# Antibody Fv mutants against a Burkholderia acyl carrier protein

Target, acyl carrier protein from the Burkholderia cepacia complex: MQPVTDHEPADQTRTALEGQIITALAGILDCDAETLSPIGRFDELGLDSLTSFRFAARLEEQLGTAIDVEWLYDYPTPGDLAAFLCTQC

Starting Fv, numbered sequentially along each chain: VH: QVQLQQSGPELVRPGVSVKISCKGSGYTFTDHLMHWVKQSHAESLEWIGVIFPDTSLRNYNQKFKDKATMTVDISSSTAYLELARLTSEDSAIYYCARQMDEGLALAYWGQGTLVTVSS VL: DIVMTQTPKFLLVSAGDKVTITCKASQSISNYLTWYQQKPGQSPKLLIYYASNRYTGVPDRFTGSGYGTDFTFTISTVQAEDLAVYFCQQTYNFRRTFGGGTKVEIK

Structure prediction before any mutation:
């Protein structure tokens, strides 16, 4: 039985954003999304300055909101970034 | 060319609900987010929220969280905004809008739907 | 919320005048500032995105500048068809907010 919701709770919105971040990250890194973790740090996965700008631009397009590249360092995991973005709703 | 066509004006009584439609054409509907904006008067624009048509993920302005419900019908390329428990403060023009390609600005706007809540 | 304070609220100018509109954000929004034009009876129209980039088809007389908190929109030589309300909008935060608008009238 699946729950039916018209308005998602904040935790479900965060989880959905987290998944979108992981999907975009997998595309940038050219790997399977299933190998990525919401607690894996962006800098430890090998994002350099150029790929960080590309990742932020990809996320901006996909999520429809600003992704300042600085946030990848302030909120350095998919989980951290998703939680931050949720505070902006 | 991208076009957003909205449903016509609504004159309604307080306490009821209204559902506004926005049909997108000239682009792949599931590839682009749909935004909703309220204009209460000539100098008052408010962002209501965004819906991701592919996933139906919805992100609302907290001010409208208990007032507005956004949905989509992918098969007809149509987005919907439902407004609940209408009061005179809900009288406004409501727009759907789509982002520009490769940017966050709203480049494509519907013609607007006037909602008038009778006193 | 990021509050966008737009000034002035009203301008009455002559054709050929320079129009300057200011938008101030309550916190830094980097360059995530957008300008719209809304002519009477029409939907808003995108003019400037990312503070200074003109959207396709927007005439050169419309320019934008700024970074951080202070942004400026300019019409170098206003024309009769520029009668409109102009709005800024920040897109730095998911909850996008608009300035209060500037009504420009041509005498």
């Amino acid at each position: 039985m699946q729950p039916v919701t018209d308005h998602e709770p904040a935790d479900q919105t965060r989880t959905a954003l987290e998944g979108q971040i992981i999907t975009a990250l997998a595309g940038i890194l050219d790997c399977d999304a299933e190998t990525l973790s919401p607690i894996g740090r962006f800098d430890e996965l090998g994002l350099d300055s150029l790929t960080s700008f590309r990742f932020a631009a990809r996320l901006e397009e996909q999520l429809g909101t600003a992704i300042d590249v600085e946030w990848l360092y302030d909120y350095p995991t998919p989980g951290d970034l998703a939680a931050f973005l949720c505070t902006q709703c | 060319q991208v076009q957003l066509q909205q449903s016509g004006p609504e004159l309604v009584r307080p306490g009821v609900s209204v559902k506004i439609s926005c049909k997108g054409s000239g682009y792949t509907f599931t590839d682009h987010l749909m935004h909703w904006v309220k204009q209460s008067h000539a100098e008052s624009l408010e962002w209501i929220g965004v819906i991701f048509p592919d996933t139906s993920l919805r992100n609302y302005n907290q001010k409208f969280k208990d007032k507005a419900t956004m949905t989509v019908d992918i098969s007809s390329s149509t987005a919907y905004l439902e407004l609940a428990r209408l009061t005179s403060e809900d009288s406004a023009i409501y727009y759907c809008a789509r982002q520009m390609d490769e940017g966050l600005a709203l480049a494509y706007w519907g013609q607007g739907t006037l909602v008038t809540v009778s006193s | 919320d990021i509050v966008m304070t737009q000034t002035p609220k009203f301008l009455l100018v002559s054709a050929g005048d320079k129009v300057t509109i200011t938008c101030k954000a309550s916190q830094s929004i980097s360059n995530y500032l957008t300008w719209y034009q809304q002519k009477p009876g029409q939907s808003p129209k995108l003019l400037i995105y990312y503070a200074s980039n003109r959207y396709t088809g927007v005439p050169d007389r419309f320019t934008g500048s700024g970074y951080g908190t202070d942004f400026t929109f300019t019409i170098s030589t206003v024309q009769a068809e520029d009668l409109a309300v102009y709005f800024c909008q920040q897109t730095y935060n998911f909850r996008r907010t608009f300035g209060g608008g500037t009504k420009v009238e041509i005498k």

All structures and binding outcomes here were predicted by computation, not measured in an assay.

## VH F52→L

VH F52, in CDR-H2, lay against the target's Q20 and L63. The swap to leucine was predicted to destabilize the complex severely, and the starting Fv remained the reference. No reliable pose emerged. Leucine may have covered this patch less well than the flat ring.

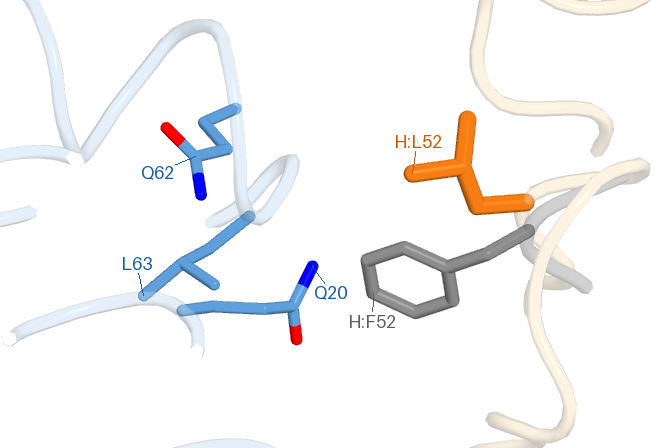
VH F52→L overlaid on the reference pose near Q20 and L63, with the old side chain gray, the new one orange and target residues blue. Here and below, any dashes link polar atoms that lie close in one sampled model; the description keeps to bonds found in a majority of the models.

## VL Y32→F

VL Y32, in CDR-L1, hydrogen-bonded to target E60 and rested against E60 and A66. The mutant was expected to be a much weaker binder and could not be placed with confidence. Phenylalanine lacks only the hydroxyl, so the bond to E60 probably mattered.

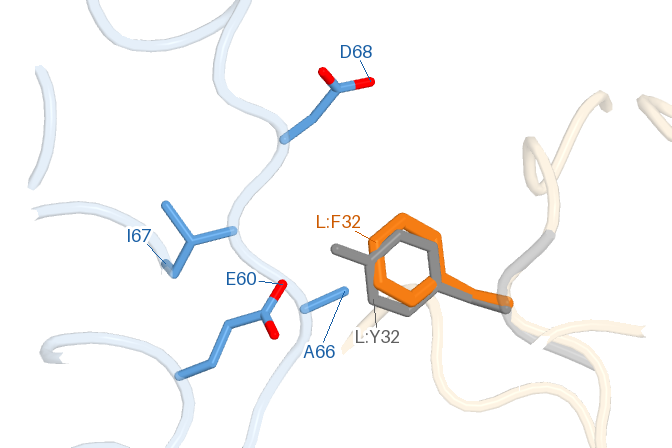
VL Y32→F beside target E60 and A66.

## VL Y32→Q

The same tyrosine, with its contacts to E60 and A66, was next swapped for glutamine. This was computed to be highly unfavorable, and the pose was uncertain. Glutamine can donate hydrogen bonds, which suggested that the ring's shape and reach counted too.

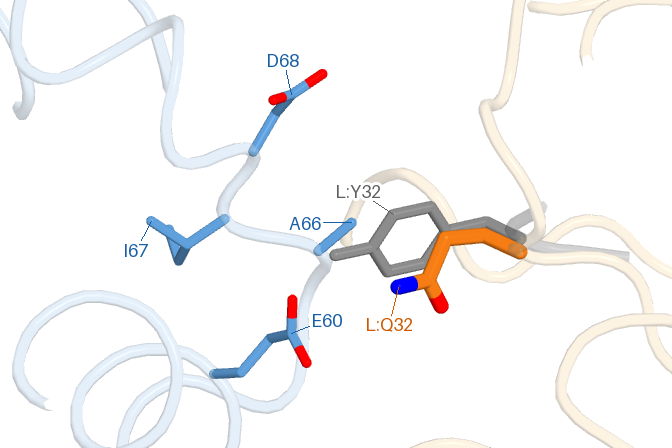
VL Y32→Q overlaid on the reference pose near target E60 and A66.

## VL F94→Y

VL F94, in CDR-L3, nestled among target L17, T65, L85 and Q88, with backbone hydrogen bonds to T65 and Q88. Tyrosine was predicted to stabilize the complex, and this mutant became the reference.

The ring kept those contacts, reached L63 and C89, and hydrogen-bonded to the L63 backbone. Neighboring VL N93 gained a bond to Q88. The hydroxyl likely anchored a ring that already fitted well.

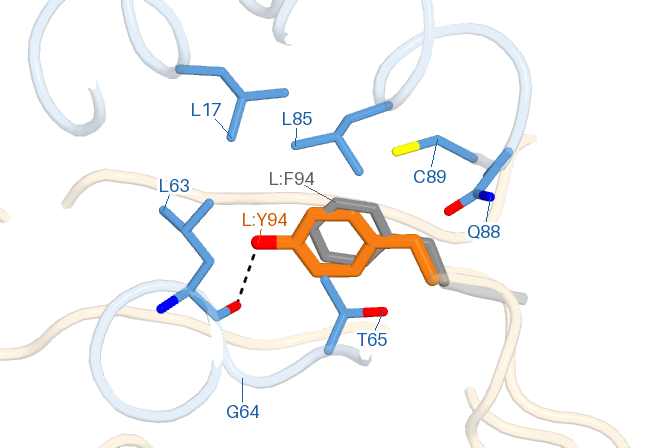
VL F94→Y among target L17, L63, T65, L85 and Q88.

## VH L33→P + VH F52→L + VL Y32→N

VH L33, in CDR-H1, only grazed target E61 through G64. VH F52 met Q20 and L63, and VL Y32 bonded to E60. Together the swaps were computed to be very unfavorable, leaving no dependable pose. Changes at the latter two positions had already been costly alone, so the proline's effect could not be judged.

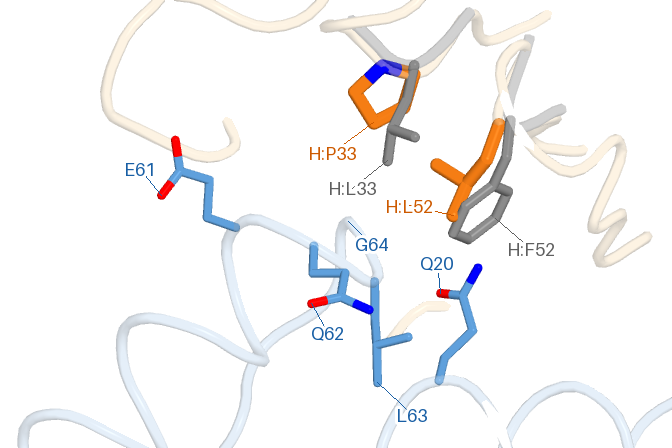
VH F52→L + VH L33→P overlaid on the reference pose near target Q20 and E61 through G64.

## VH L57→F

VH L57, in CDR-H2, touched target A16. With phenylalanine there, a far weaker binder was expected.

The ring spread across T13, A16 and L17, but the pose shifted. New bonds formed to E61 and A66, while VH L104 left A66 and the backbone bonds from VH Q62 to C89 and VL T91 to A66 broke. Fitting the larger ring in these surroundings may have displaced the other loops.

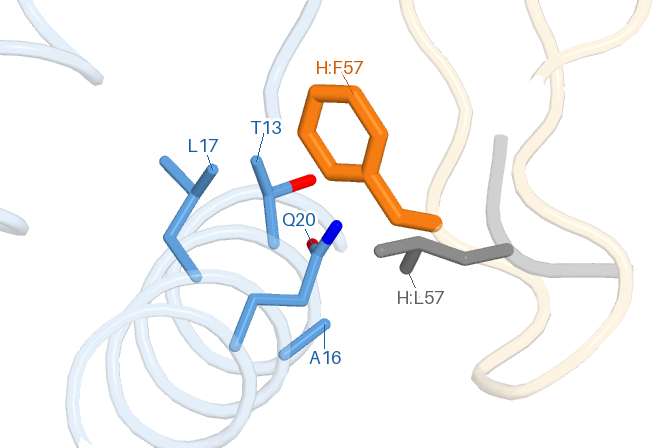
VH L57→F beside target T13, A16 and L17.

## VL N93→H

VL N93, in CDR-L3, lay against target Q88 and hydrogen-bonded to it. Histidine was predicted to destabilize the complex.

It found no steady partner, and the pose moved. VL Y92 lost its bond to D68, VH Q62 lost its bond to C89, and VH D101 came close to the like-charged E61. The asparagine may have helped hold this reference in register.

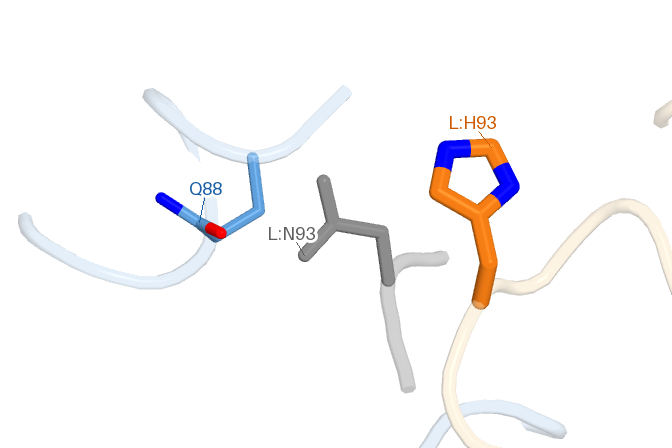
VL N93→H beside target Q88.

## VH L57→F + VH N59→I + VH E102→K

VH L57 touched target A16, VH N59 in the same loop brushed T13 and L17, and VH E102 in CDR-H3 had no stable contact. The combination was computed to be favorable, and all three swaps passed into the new reference.

VH F57 covered T13, A16 and L17, VH I59 met C89, and VH K102 formed a salt bridge with E61, though VL T91 lost its backbone bond to A66. Added nonpolar contact and a charge suited to the acidic patch were plausible contributors. The phenylalanine had been costly alone, so its partners apparently mattered, but neither was isolated.

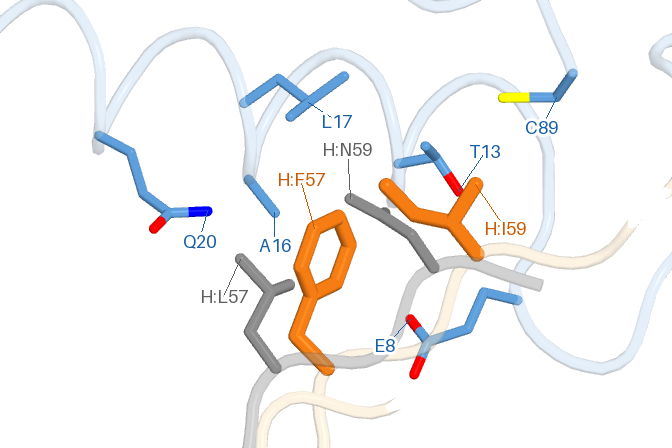
VH L57→F + VH N59→I near target T13, A16, L17 and C89.

## VH L33→M + VL Y32→I + VL R95→L

VH L33 skimmed target L63 and G64, and VL Y32 engaged E60 and A66. VL R95, in CDR-L3, lay against C89 and bonded to the backbones of Q88 and C89. This mutant was expected to bind much more weakly and had no trustworthy pose. Losing the tyrosine could have been enough, though the other swaps may have contributed.

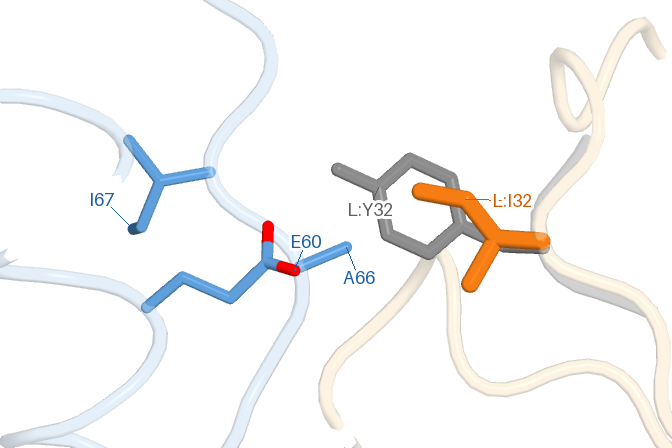
VL Y32→I overlaid on the reference pose near target E60 and A66.

## VL Y32→R

Arginine replaced the tyrosine that bonded to target E60 and leaned on A66. The prediction was a sharp destabilization of the complex.

VL R32 made salt bridges with E60 and D68, kept the A66 contact and bonded to the I67 backbone. However, VH Q62 lost its bond to C89, VL N93 lost its bond to Q88, and VL Y92 no longer lay against D68. Complementary charge apparently could not replace the fit of a rigid, hydroxyl-tipped ring.

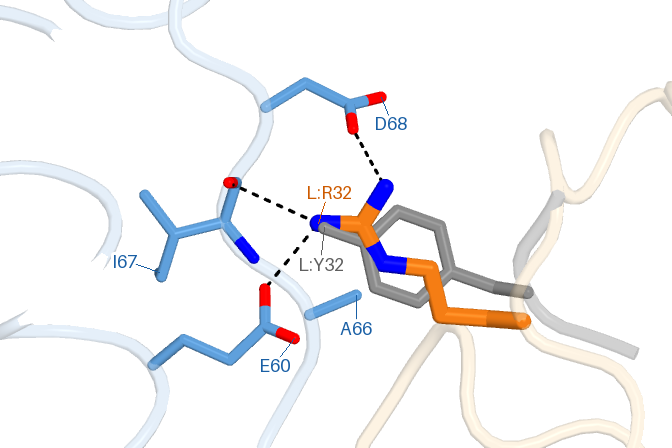
VL Y32→R near target E60, A66, I67 and D68.

## VH L104→F

VH L104, in CDR-H3, sat against target E60 and the loop residues G64, T65 and A66. Phenylalanine was computed to be strongly unfavorable, with no convincing pose. The ring was probably too bulky for a spot so close to the target's backbone.

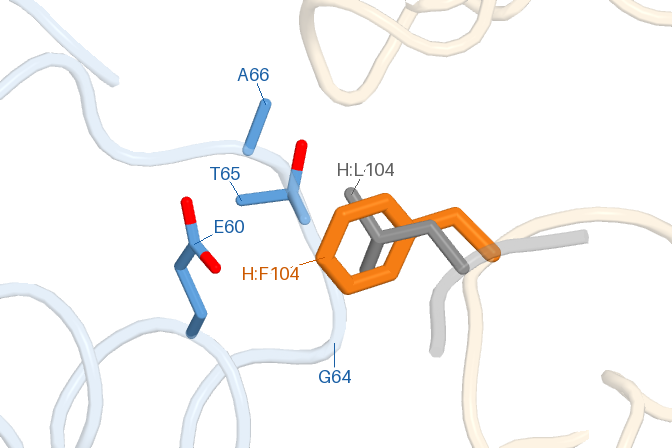
VH L104→F beside target E60, G64, T65 and A66.

## VL Y92→L

VL Y92, in CDR-L3, hydrogen-bonded to target D68 and lay along D68 and W71. The leucine mutant was expected to be a far weaker binder.

It kept only the W71 contact. VH F52 regained Q20, but VL Y94 lost Q88 and VH Q62 lost its bond to C89. Tyrosine likely suited this site by serving both the acid and the aromatic ring.

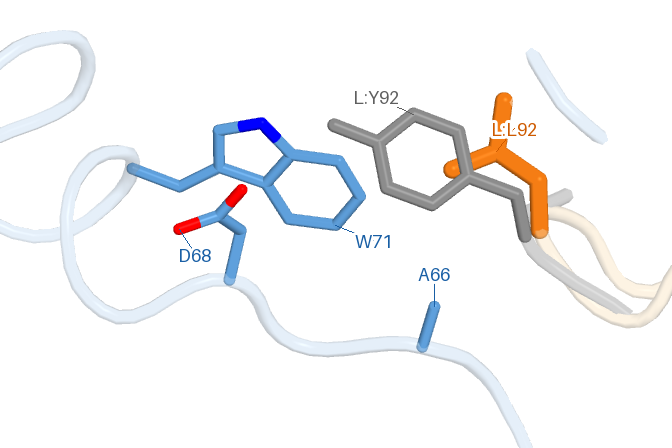
VL Y92→L beside target D68 and W71.

## VH K102→D + VH A105→G + VL Y94→F

VH K102 paired with target E61, nearby VH A105 had no lasting contact, and VL Y94 bonded to the L63 backbone from its pocket. These swaps were predicted to destabilize the complex.

VH D102 made a backbone bond to E61 but brought like charges together, and VH G105 stayed out of contact. VL F94 lost the L63 bond and its contacts with L17 and Q88, while VL Y92 lost its bond to D68. Repulsion and the missing hydroxyl were both plausible causes.

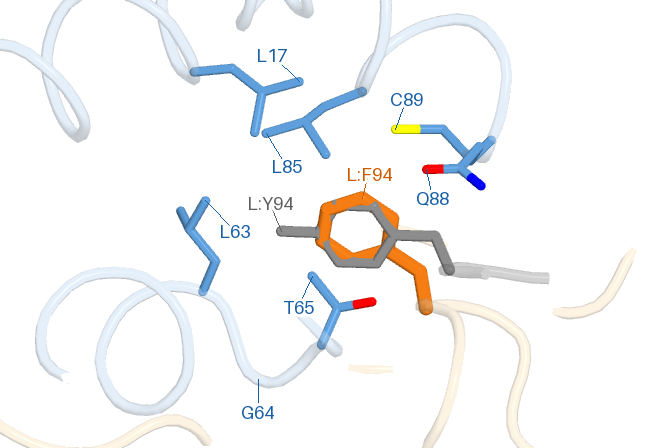
VL Y94→F among target L17, L63, T65, L85 and Q88.

## VL N93→H

VL N93 still touched and hydrogen-bonded to target Q88, now in a reference carrying VH F57, I59 and K102. Here histidine was computed to be favorable, and the mutant took over as the reference.

VL H93 rested against Q88 without the hydrogen bond, so the contacts did not explain the gain. The heavy-chain swaps may have steadied the pose that had shifted when histidine was tried earlier.

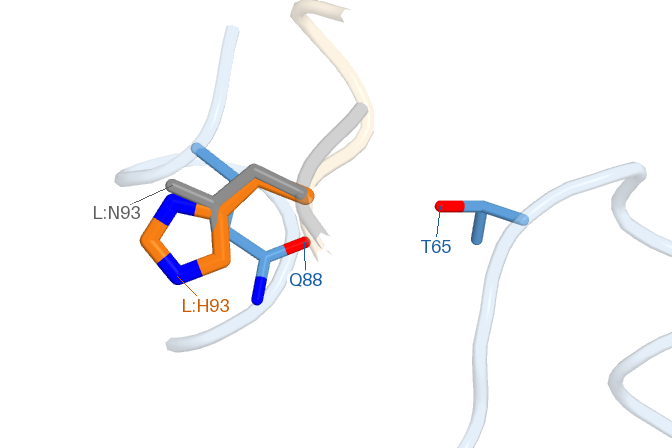
VL N93→H near target T65 and Q88.

## VH F52→S

VH F52 now touched only target L63. Serine was predicted to leave the stability of the complex about unchanged, and the reference was retained.

VH S52 made no steady contact. VH F57 left T13 for Q20 and L63, VH I59 reached L17, and VH L104 lost E60. The ring at VH 57 seemed to cover the vacated patch, and it had been absent when leucine proved costly at VH 52.

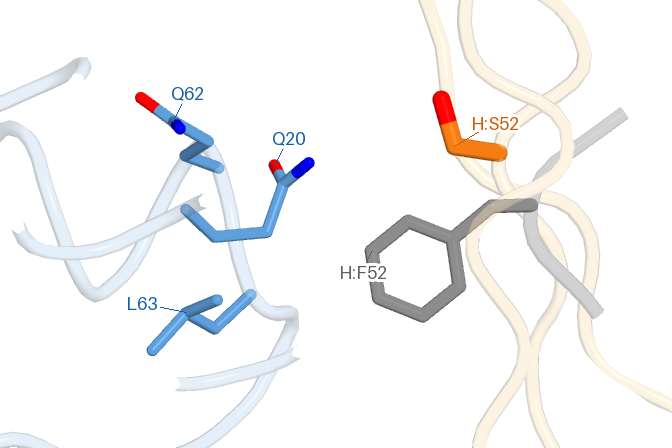
VH F52→S near target Q20 and L63.

## VH L33→M + VL Y94→I + VL R95→Q

VH L33 lightly touched target Q62 through G64, VL Y94 filled the pocket by L17, L63 and L85, and VL R95 met Q88 and C89. A much weaker binder was expected from this set.

The pose shifted. VH M33 reached G64, but VL I94 retained only T65 and Q88, and VL Q95 hardly reached Q88 or C89. VH F52 lost L63, and VH F57 lost A16 and L17. A loosened CDR-L3 was the likely cause, although no swap was isolated.

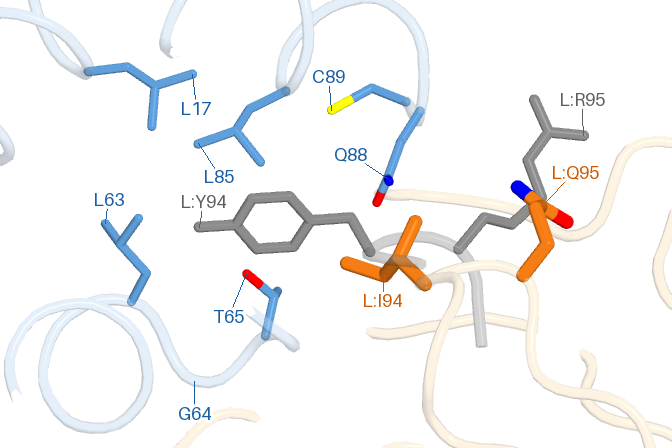
VL Y94→I + VL R95→Q near target L17, T65, L85, Q88 and C89.

## VL R95→Y

VL R95 lay against target C89 and shared a backbone hydrogen bond with Q88. The swap was predicted to destabilize the complex greatly.

Tyrosine kept the backbone bond but lost C89. VH Q62 also lost its bond to C89, and VL Y94 left L85. Arginine's flexibility and positive charge may have better suited the target's C-terminus.

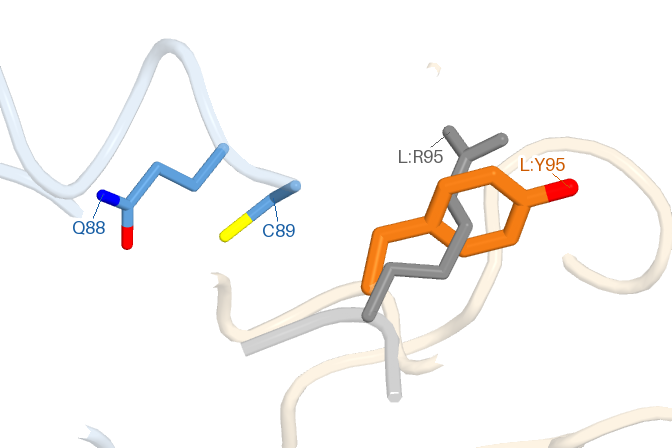
VL R95→Y beside target Q88 and C89.

## VH F52→L + VH L104→P + VL H93→N

VH F52 touched target L63, VH L104 sat against E60 and G64 through A66, and VL H93 met Q88. The combination was computed to be highly unfavorable.

The Fv adopted a different pose, with VH L52 against target L50, F53 and R54, VL N93 bonded to E70, and VH P104 out of steady contact. Proline may have distorted CDR-H3, but its share could not be separated from the others.

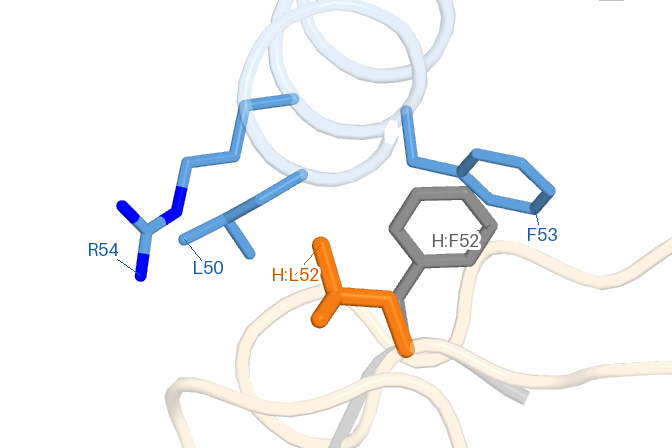
VH F52→L near target L50, F53 and R54, with the reference Fv overlaid on the mutant's pose.

## VH L57→F + VH N59→I + VH E102→K + VL N93→H + VL F94→Y

The best design carried these five swaps. It was expected to be a far stronger binder than the starting Fv, and its interface was modelled with confidence.

Final Fv: VH: QVQLQQSGPELVRPGVSVKISCKGSGYTFTDHLMHWVKQSHAESLEWIGVIFPDTSFRIYNQKFKDKATMTVDISSSTAYLELARLTSEDSAIYYCARQMDKGLALAYWGQGTLVTVSS VL: DIVMTQTPKFLLVSAGDKVTITCKASQSISNYLTWYQQKPGQSPKLLIYYASNRYTGVPDRFTGSGYGTDFTFTISTVQAEDLAVYFCQQTYHYRRTFGGGTKVEIK

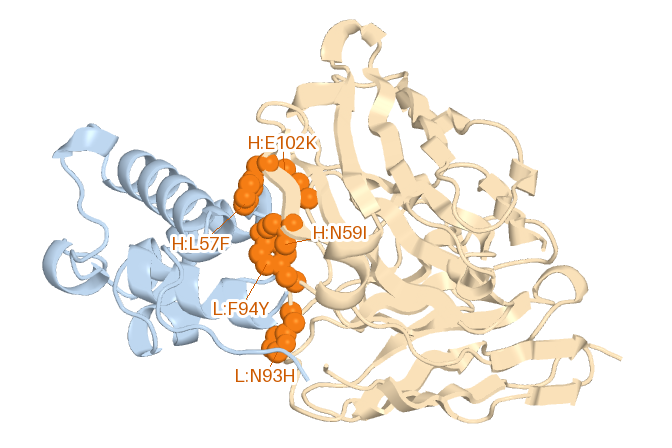
The final complex, with the target pale blue, the Fv pale orange and the side chains that differ from the start as orange spheres.

## What the predictions favored on this target

The predictions favored tyrosines that combined ring contact with a hydrogen bond: VL Y32 at target E60, VL Y92 at D68 and W71, and VL Y94 in the pocket by L17, L63, T65 and L85. They also favored a leucine at VH 104 against the G64 to A66 loop and an arginine at VL 95 beside the C-terminus. Bonds from VL Y50 to E60, VL R96 to G64 and VH Q62 to C89 persisted in the final design, but those residues were never varied.

Other preferences depended on context. VH F57, I59 and K102 helped as a group, although the lysine's salt bridge to E61 was not among the final contacts. VL H93 helped only once that group was present, and in that setting VH 52 tolerated serine.

The predictions argued against replacing the three key tyrosines, even when new salt bridges formed, and against aromatic rings at VH 104 or VL 95. Less directly, they discouraged acidic side chains near target E61.